# Side-chain choices in a minibinder against GTP pyrophosphokinase

This site on a GTP pyrophosphokinase from the Terrabacteria group mixes aromatic and aliphatic side chains with polar and acidic ones. A binder has to cover the oily surface, fitting its shape, without cutting the polar groups off from water and leaving them unpaired. All structures and binding effects described here come from computation, and none has been measured in a laboratory.

Target sequence: MIYTDLTVKAMNIAYTAHHGQKDKCGVPYIFHPIHLAEQMNSEYTVCAALLHDVAEDTDTTIEQLAEIFPEEVIKAVQLLTHIKDTAYEDYIKAIASDPIAKAVKLADLSHNSDPQRSALTNEPDGKRSARSHKYENAIRLLTGE

Starting binder: MELTEEEQKLIEEMESLMEKFFEQQADTDNFDEGFDPDELAELMKKVRRLMRRLIRLMRRRRA

The 63-residue binder presents two helices joined by a loop. Each mutant is built on the baseline, the best design so far, and compared with it. Target residues are labelled as such, and all others belong to the binder.

## Mutant 1

Following F22→I/F35→Y/M44→R/R59→K, the target is predicted to be bound far more weakly than by the starting design. No reliable pose emerges, so the cause is uncertain. One suspect is the charge replacing M44, which lies on hydrophobic target residues Y3, M11 and I34. Another is the loss of the F22 ring from target M11, N12 and Y15.

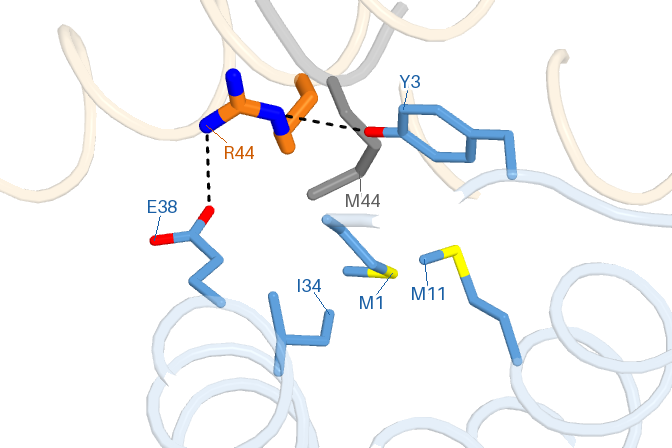
M44→R beside target M1, Y3, M11, I34 and E38, with the old side chain gray, the new one orange and target residues blue. Each close-up shows one of several predicted models, with close polar atoms joined by dashes; some don't hold up in repeat predictions, and the text doesn't count them.

## Mutant 2

Given M14→A/L40→F/R48→L, the model expects improved binding, and all three substitutions enter the baseline. F40 offers a broader surface to the same target residues, Y3, V8 and M11, while the small A14 still reaches target F31. L48 gives up a hydrogen bond to target Y3 and a salt bridge to target E38, but R52 takes over the bridge. Better nonpolar packing with the acid still paired may explain the gain.

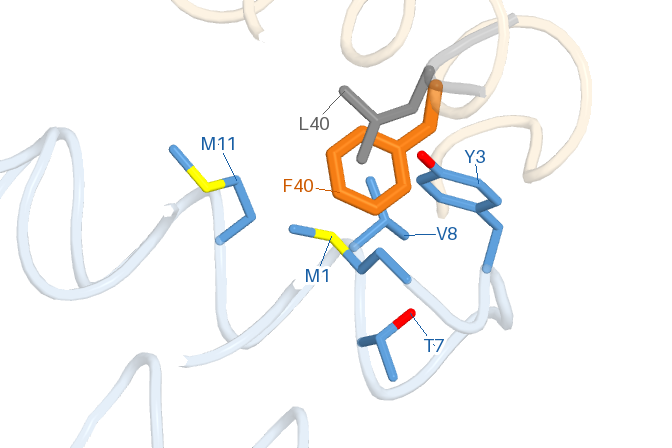
L40→F beside target Y3, T7, V8 and M11.

## Mutant 3

The L3→P/D36→A/P37→V mutant should bind about as well as the baseline, which stays in place. P3 meets target G26 as leucine does, and position 36 has no lasting contact in either form. V37 adds target Y3 to its neighbors. In the loop, F35 leaves target V8 and N12 while the binder's own F31 settles on target V8, perhaps compensating.

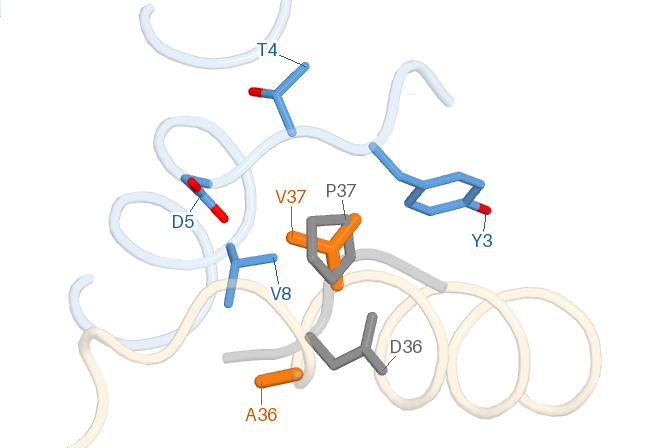
P37→V/D36→A near target Y3, T4, D5 and V8.

## Mutant 4

Carrying E15→M/P37→V/K45→R, the binder is predicted to attach more firmly, and this becomes the baseline. Glutamate at position 15 in the first helix touches only target P28, whereas methionine also covers target I30 and F31. A flexible nonpolar chain plausibly suits that patch better than a carboxylate. It is the likeliest contributor, since P37→V appears in the neutral mutant 3 and position 45 only grazes target Y3 either way.

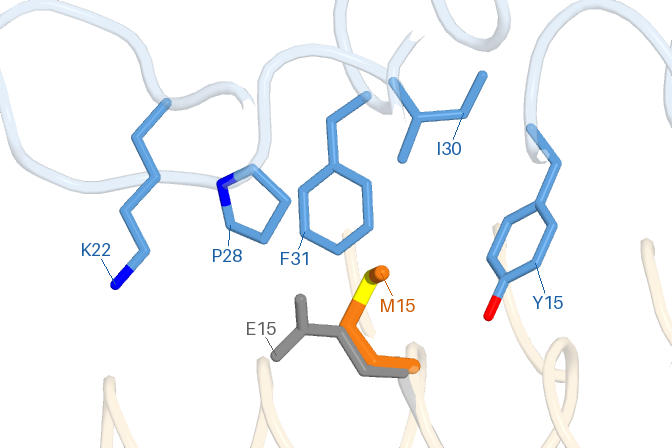
E15→M beside target P28, I30 and F31.

## Mutant 5

Following M18→K/F22→I/F40→P, predicted binding falls far below the baseline, and the complex cannot be modelled with confidence. Any of the three could be responsible. Lysine puts a charge where M18 covers target Y15 and I34, and isoleucine removes the F22 ring. Proline takes another ring away from target Y3, T7, V8 and M11 and may distort the second helix.

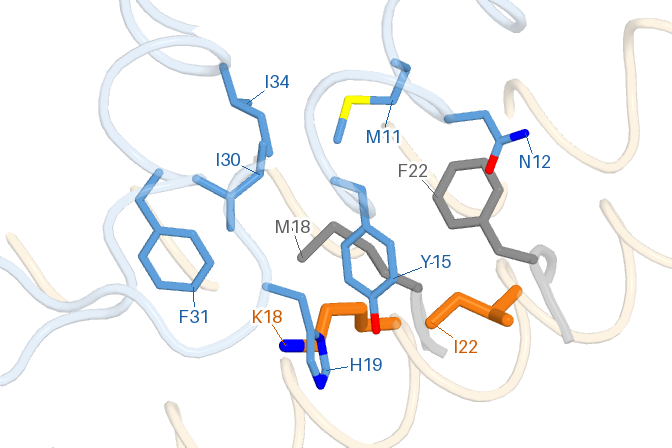
M18→K/F22→I laid onto the earlier design's pose, near target M11, N12, Y15 and I34.

## Mutant 6

Given M15→E/F22→L/R59→Q, the model expects greatly diminished binding. Restoring glutamate at position 15 surrenders target I30 and F31, which supports the reading of mutant 4. L22 keeps target N12 and Y15 but no longer reaches target M11, and Q59 loses the salt bridge to target D114. A new hydrogen bond from E19 to target Y15 evidently does not make up the difference.

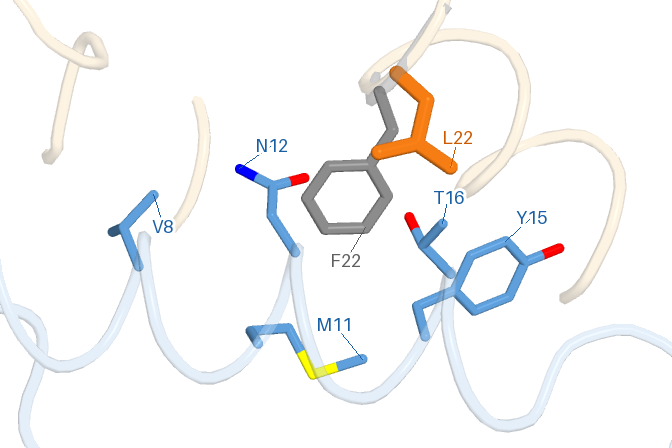
F22→L beside target M11, N12 and Y15.

## Mutant 7

The A14→L/M18→V/M51→L mutant should bind less avidly than the baseline. L14 and L51 keep their predecessors' partners, but the shorter V18 holds target Y15 and loses target I34. Nearby, M15 slips off target I30 and L54 off target F31. Lost reach at position 18 or crowding at position 14 could be loosening this hydrophobic cluster.

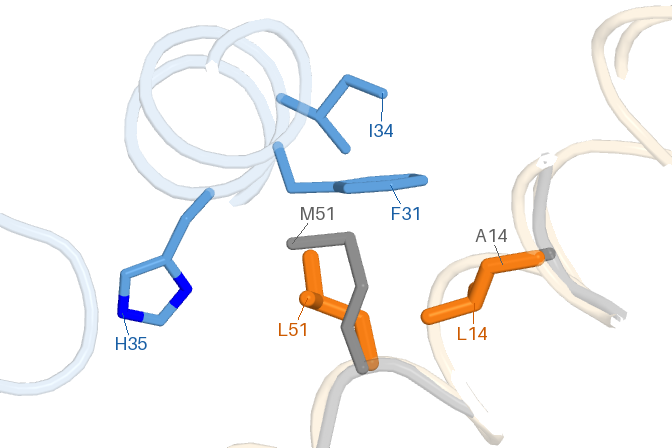
M51→L/A14→L beside target F31, I34 and H35.

## Mutant 8

Carrying V37→S/A41→I/R52→G/R62→Q, the binder is expected to attach less firmly. Serine abandons the valine's contacts with target Y3, T4 and D5, and the larger I41 finds no partner beyond target Y3. Glycine removes the salt bridge to target E38 and is also poor at sustaining a helix. Near the C-terminus, Q62 only brushes target S118 and A119, where arginine rests on target Q116, A119 and L120.

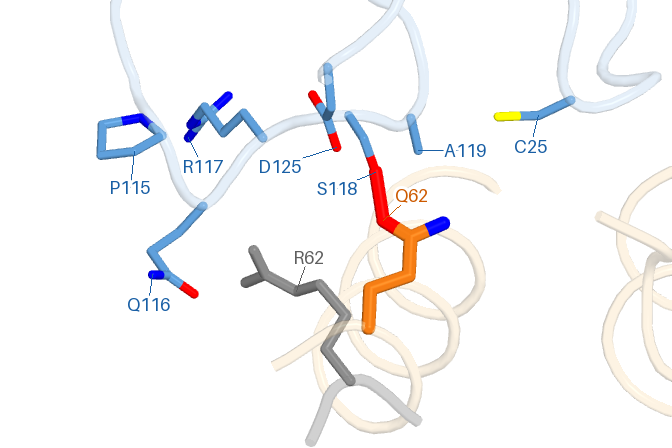
R62→Q near target Q116, S118 and A119.

## Mutant 9

Following A41→L/V47→E/L48→K, the target is predicted to be bound much more weakly, with no trustworthy pose to inspect. In the baseline, V47 grazes target I34 and L48 lies against target I34 and E38. Lysine could in principle pair with that glutamate, but two new charges beside an isoleucine may be costly to shield from water. Leucine at position 41 may also crowd target Y3.

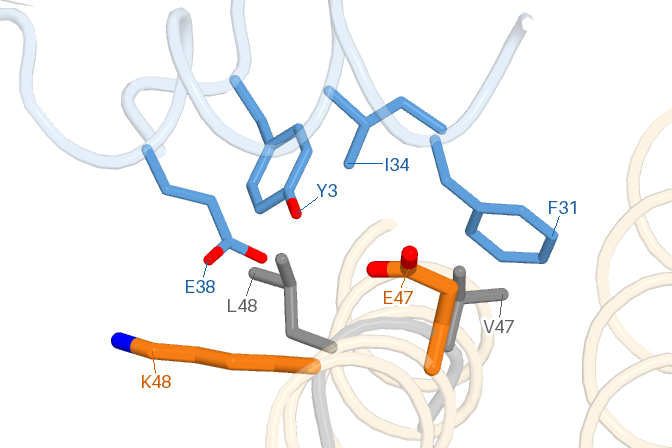
L48→K/V47→E near target F31, I34 and E38.

## Mutant 10

Given I11→Y/F35→A/M51→V/R62→V, the model expects sharply diminished binding. Y11 trades target V27 for target F31, while the other three substitutions shorten side chains. A35 loses target V8 and N12, V51 loses target I34 and H35, and V62 loses target A119. Thinner packing at several separate places probably adds up.

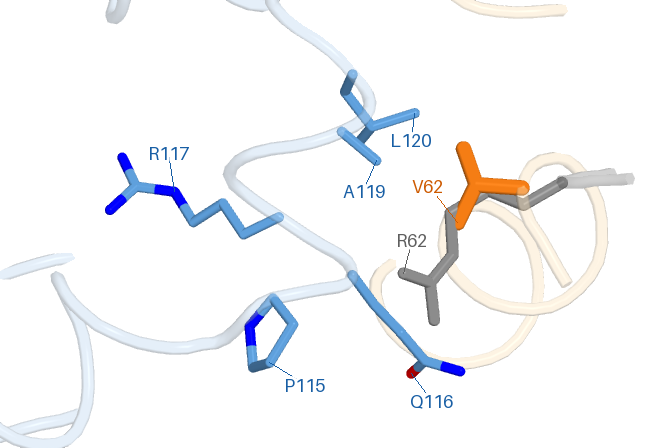
R62→V near target Q116, A119 and L120.

## Mutant 11

The F22→I/R45→K/M51→R mutant should bind less avidly than the baseline. I22 retains only target Y15, losing target M11 and N12, which suggests that a compact branched chain cannot stand in for the ring. R51 stays on target F31 and H35 but leaves target I34, and it brings a charge into hydrophobic surroundings. Position 45 gives up only a glancing contact.

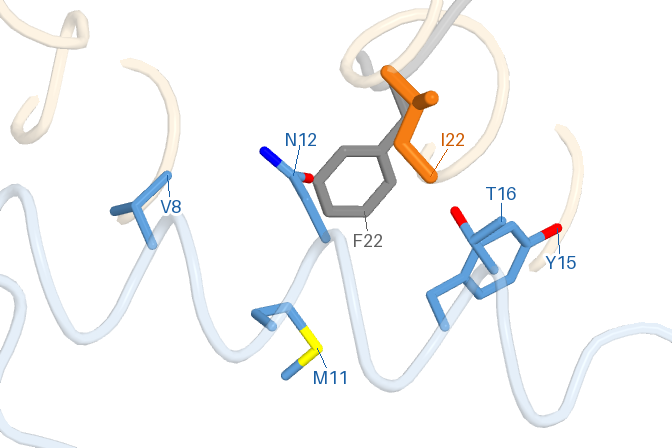
F22→I beside target M11, N12 and Y15.

## Mutant 12

Carrying I11→Q/F35→K/M44→Y, the binder is predicted to attach less firmly. Y44 keeps the methionine's partners, adds target M1 and hydrogen-bonds to target E38. However, Q11 loses target V27, K35 loses target V8 and N12, and the binder's E33 comes close to the like-charged target D5. These changes may mask a useful tyrosine, but the mutant cannot show that.

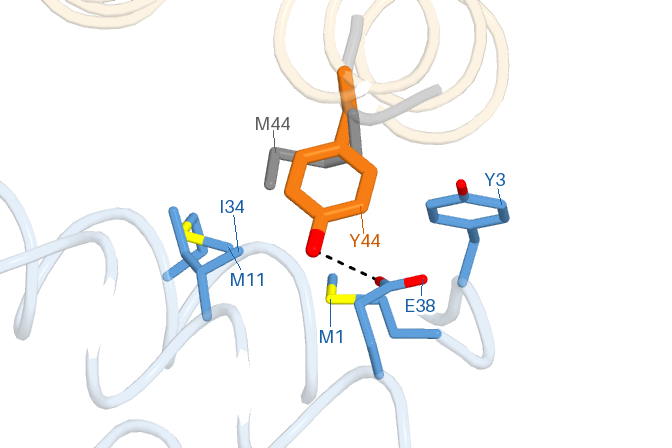
M44→Y beside target M1, Y3, M11, I34 and E38.

## Mutant 13

Following M1→S/M44→F/M58→Y, the target should be bound about as well as by the baseline, so none of these is kept. F44 covers target Y3, M11 and I34 and adds target M1, suggesting there is room for a ring. S1 and Y58 merely skim target C25. Both lose target L120, and Y58 also loses target V27, so gains and losses may cancel.

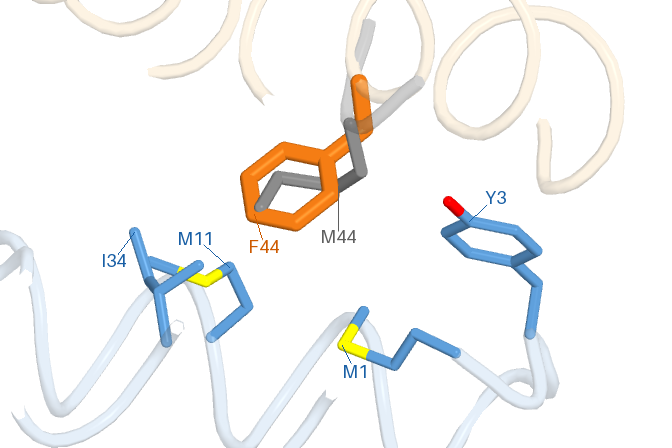
M44→F beside target M1, Y3, M11 and I34.

## Mutant 14

Given V37→A/M51→F/R59→W, the model expects diminished binding. A37 reaches only target T4, giving up target Y3 and D5. F51 is larger than methionine yet loses target I34, so shape seems to count for more than bulk there. W59 still touches target Q116 but cannot form arginine's salt bridge to target D114.

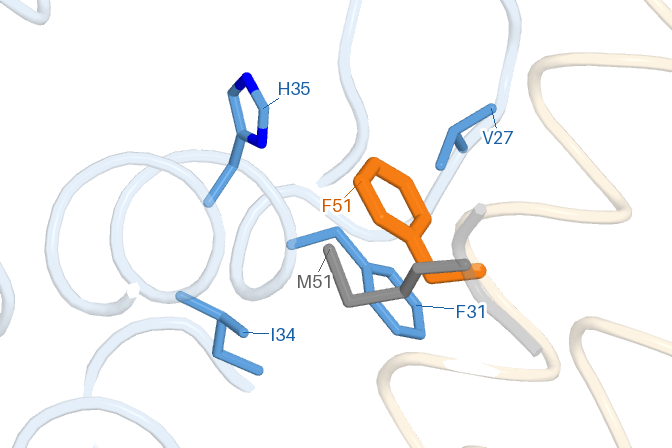
M51→F beside target F31, I34 and H35.

## Mutant 15

The F21→Y/V37→Y/A41→V mutant should bind less avidly than the baseline. Y21 loses the phenylalanine's contact with target V8. Y37 gains a hydrogen bond to target D5 but leaves target Y3, and V41 reaches nothing that alanine does not. An exposed hydrogen bond, competing with water, may be poor payment for the lost packing.

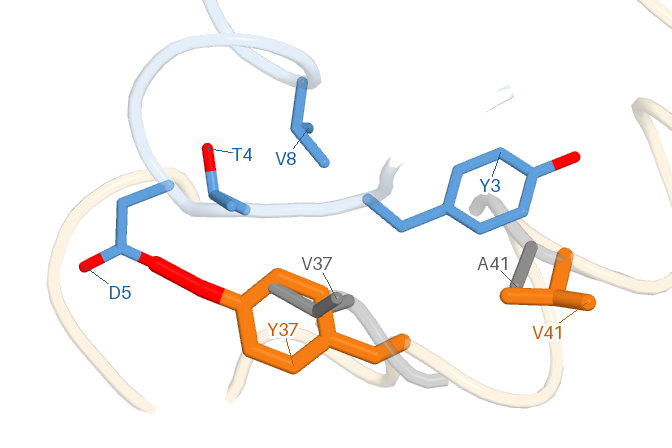
V37→Y/A41→V beside target Y3, T4, D5 and V8.

## Mutant 16

Carrying T4→S/E19→Y/M51→L/I55→R, the binder is predicted to attach more firmly, and all four substitutions join the baseline. I55 has no stable contact, whereas R55 lies against target H35, hydrogen-bonds to it and forms a salt bridge with target E38. L51 keeps target F31 and I34 while releasing target H35. S4 stays off the interface and Y19 only grazes target Y15. The arginine is the most plausible source of the gain, which comes even though R59 loses its bridge to target D114.

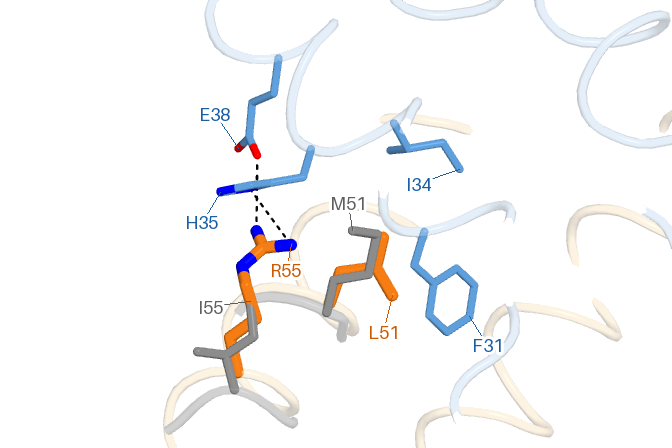
M51→L/I55→R beside target F31, I34, H35 and E38.

## Mutant 17

Following F22→W/A41→Y/R45→N, predicted binding is far weaker than the baseline's. W22 keeps target Y15 and hydrogen-bonds to target T16, but vacates target V8, M11 and N12. E23 also loses its hydrogen bond to target Y15. The larger ring apparently does not fit where phenylalanine sits. Y41 still meets only target Y3 and may share the blame, while N45, like the arginine, hardly reaches it.

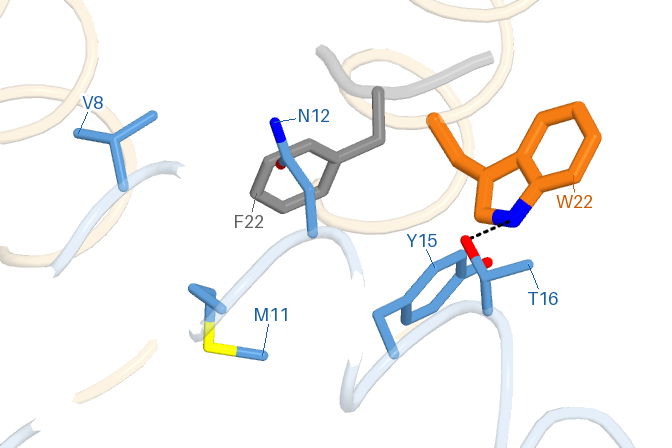
F22→W beside target V8, M11, N12, Y15 and T16.

## Mutant 18

Given A26→L/T28→G/D36→A, the model expects essentially unaltered binding, and the baseline stands. None of these loop positions holds the target beforehand, and afterwards only L26 brushes target V8. F35 again leaves target V8 and N12 without a net penalty, as in mutant 3, so its contacts may be dispensable.

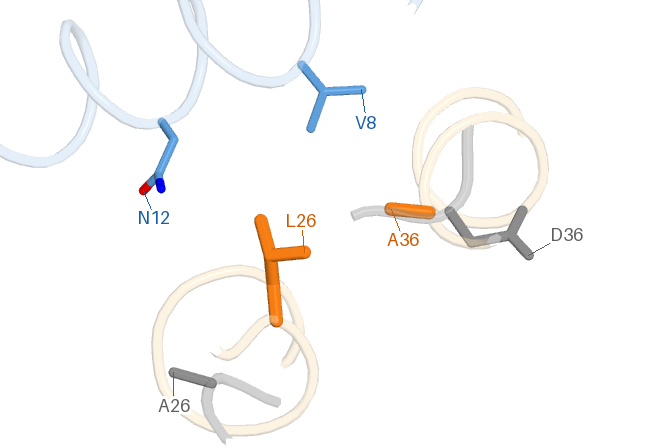
A26→L/D36→A near target V8 and N12, with the old binder laid onto the new pose.

## The resulting design

The best design is mutant 16, which also carries the substitutions of mutants 2 and 4. Its interface is modelled with confidence, and its predicted binding is far better than that of the starting design.

Final binder: MELSEEEQKLIEEAMSLMYKFFEQQADTDNFDEGFDVDEFAELMRKVLRLLRRLRRLMRRRRA

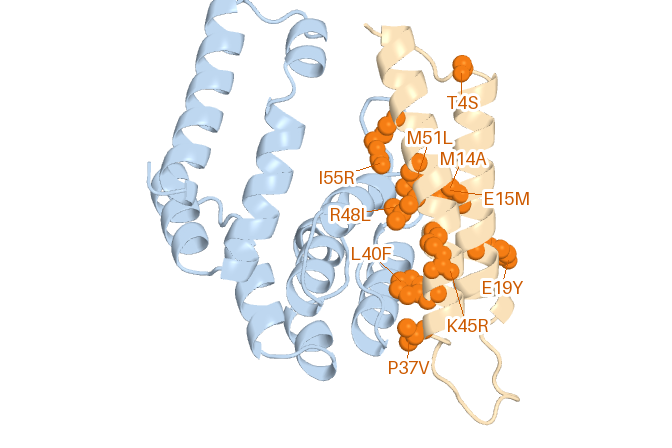
The whole final complex, with the target pale blue, the binder pale orange and side chains that differ from the start as orange spheres.

## What the target asks of a binder

Every mutant combines substitutions, so preferences at single positions remain inferences. The predictions favor a continuous nonpolar face with well-matched shapes. F22 spans target V8, M11, N12 and Y15, and every mutant replacing it with isoleucine, leucine or tryptophan fares worse. V37, F40 and M44 cover the region around target Y3, where position 44 appears to accept phenylalanine too. Position 41 is best left as alanine, since larger residues occur only in weaker mutants.

Around target P28, I30, F31 and I34, the predictions favor I11, a small A14, flexible methionines at 15 and 18, and leucine or methionine at 51. At the polar edge they favor arginines at 52 and 55, pairing with target E38 and, for R55, target H35, alongside a nonpolar L48.

The changes to avoid are charges within the hydrophobic face, shortened side chains that lose their reach, proline or glycine within the second helix, and hydrogen bonds gained at the expense of packing. Loop positions 26, 28 and 36 appear tolerant, but the substitutions tried there bring no predicted gain.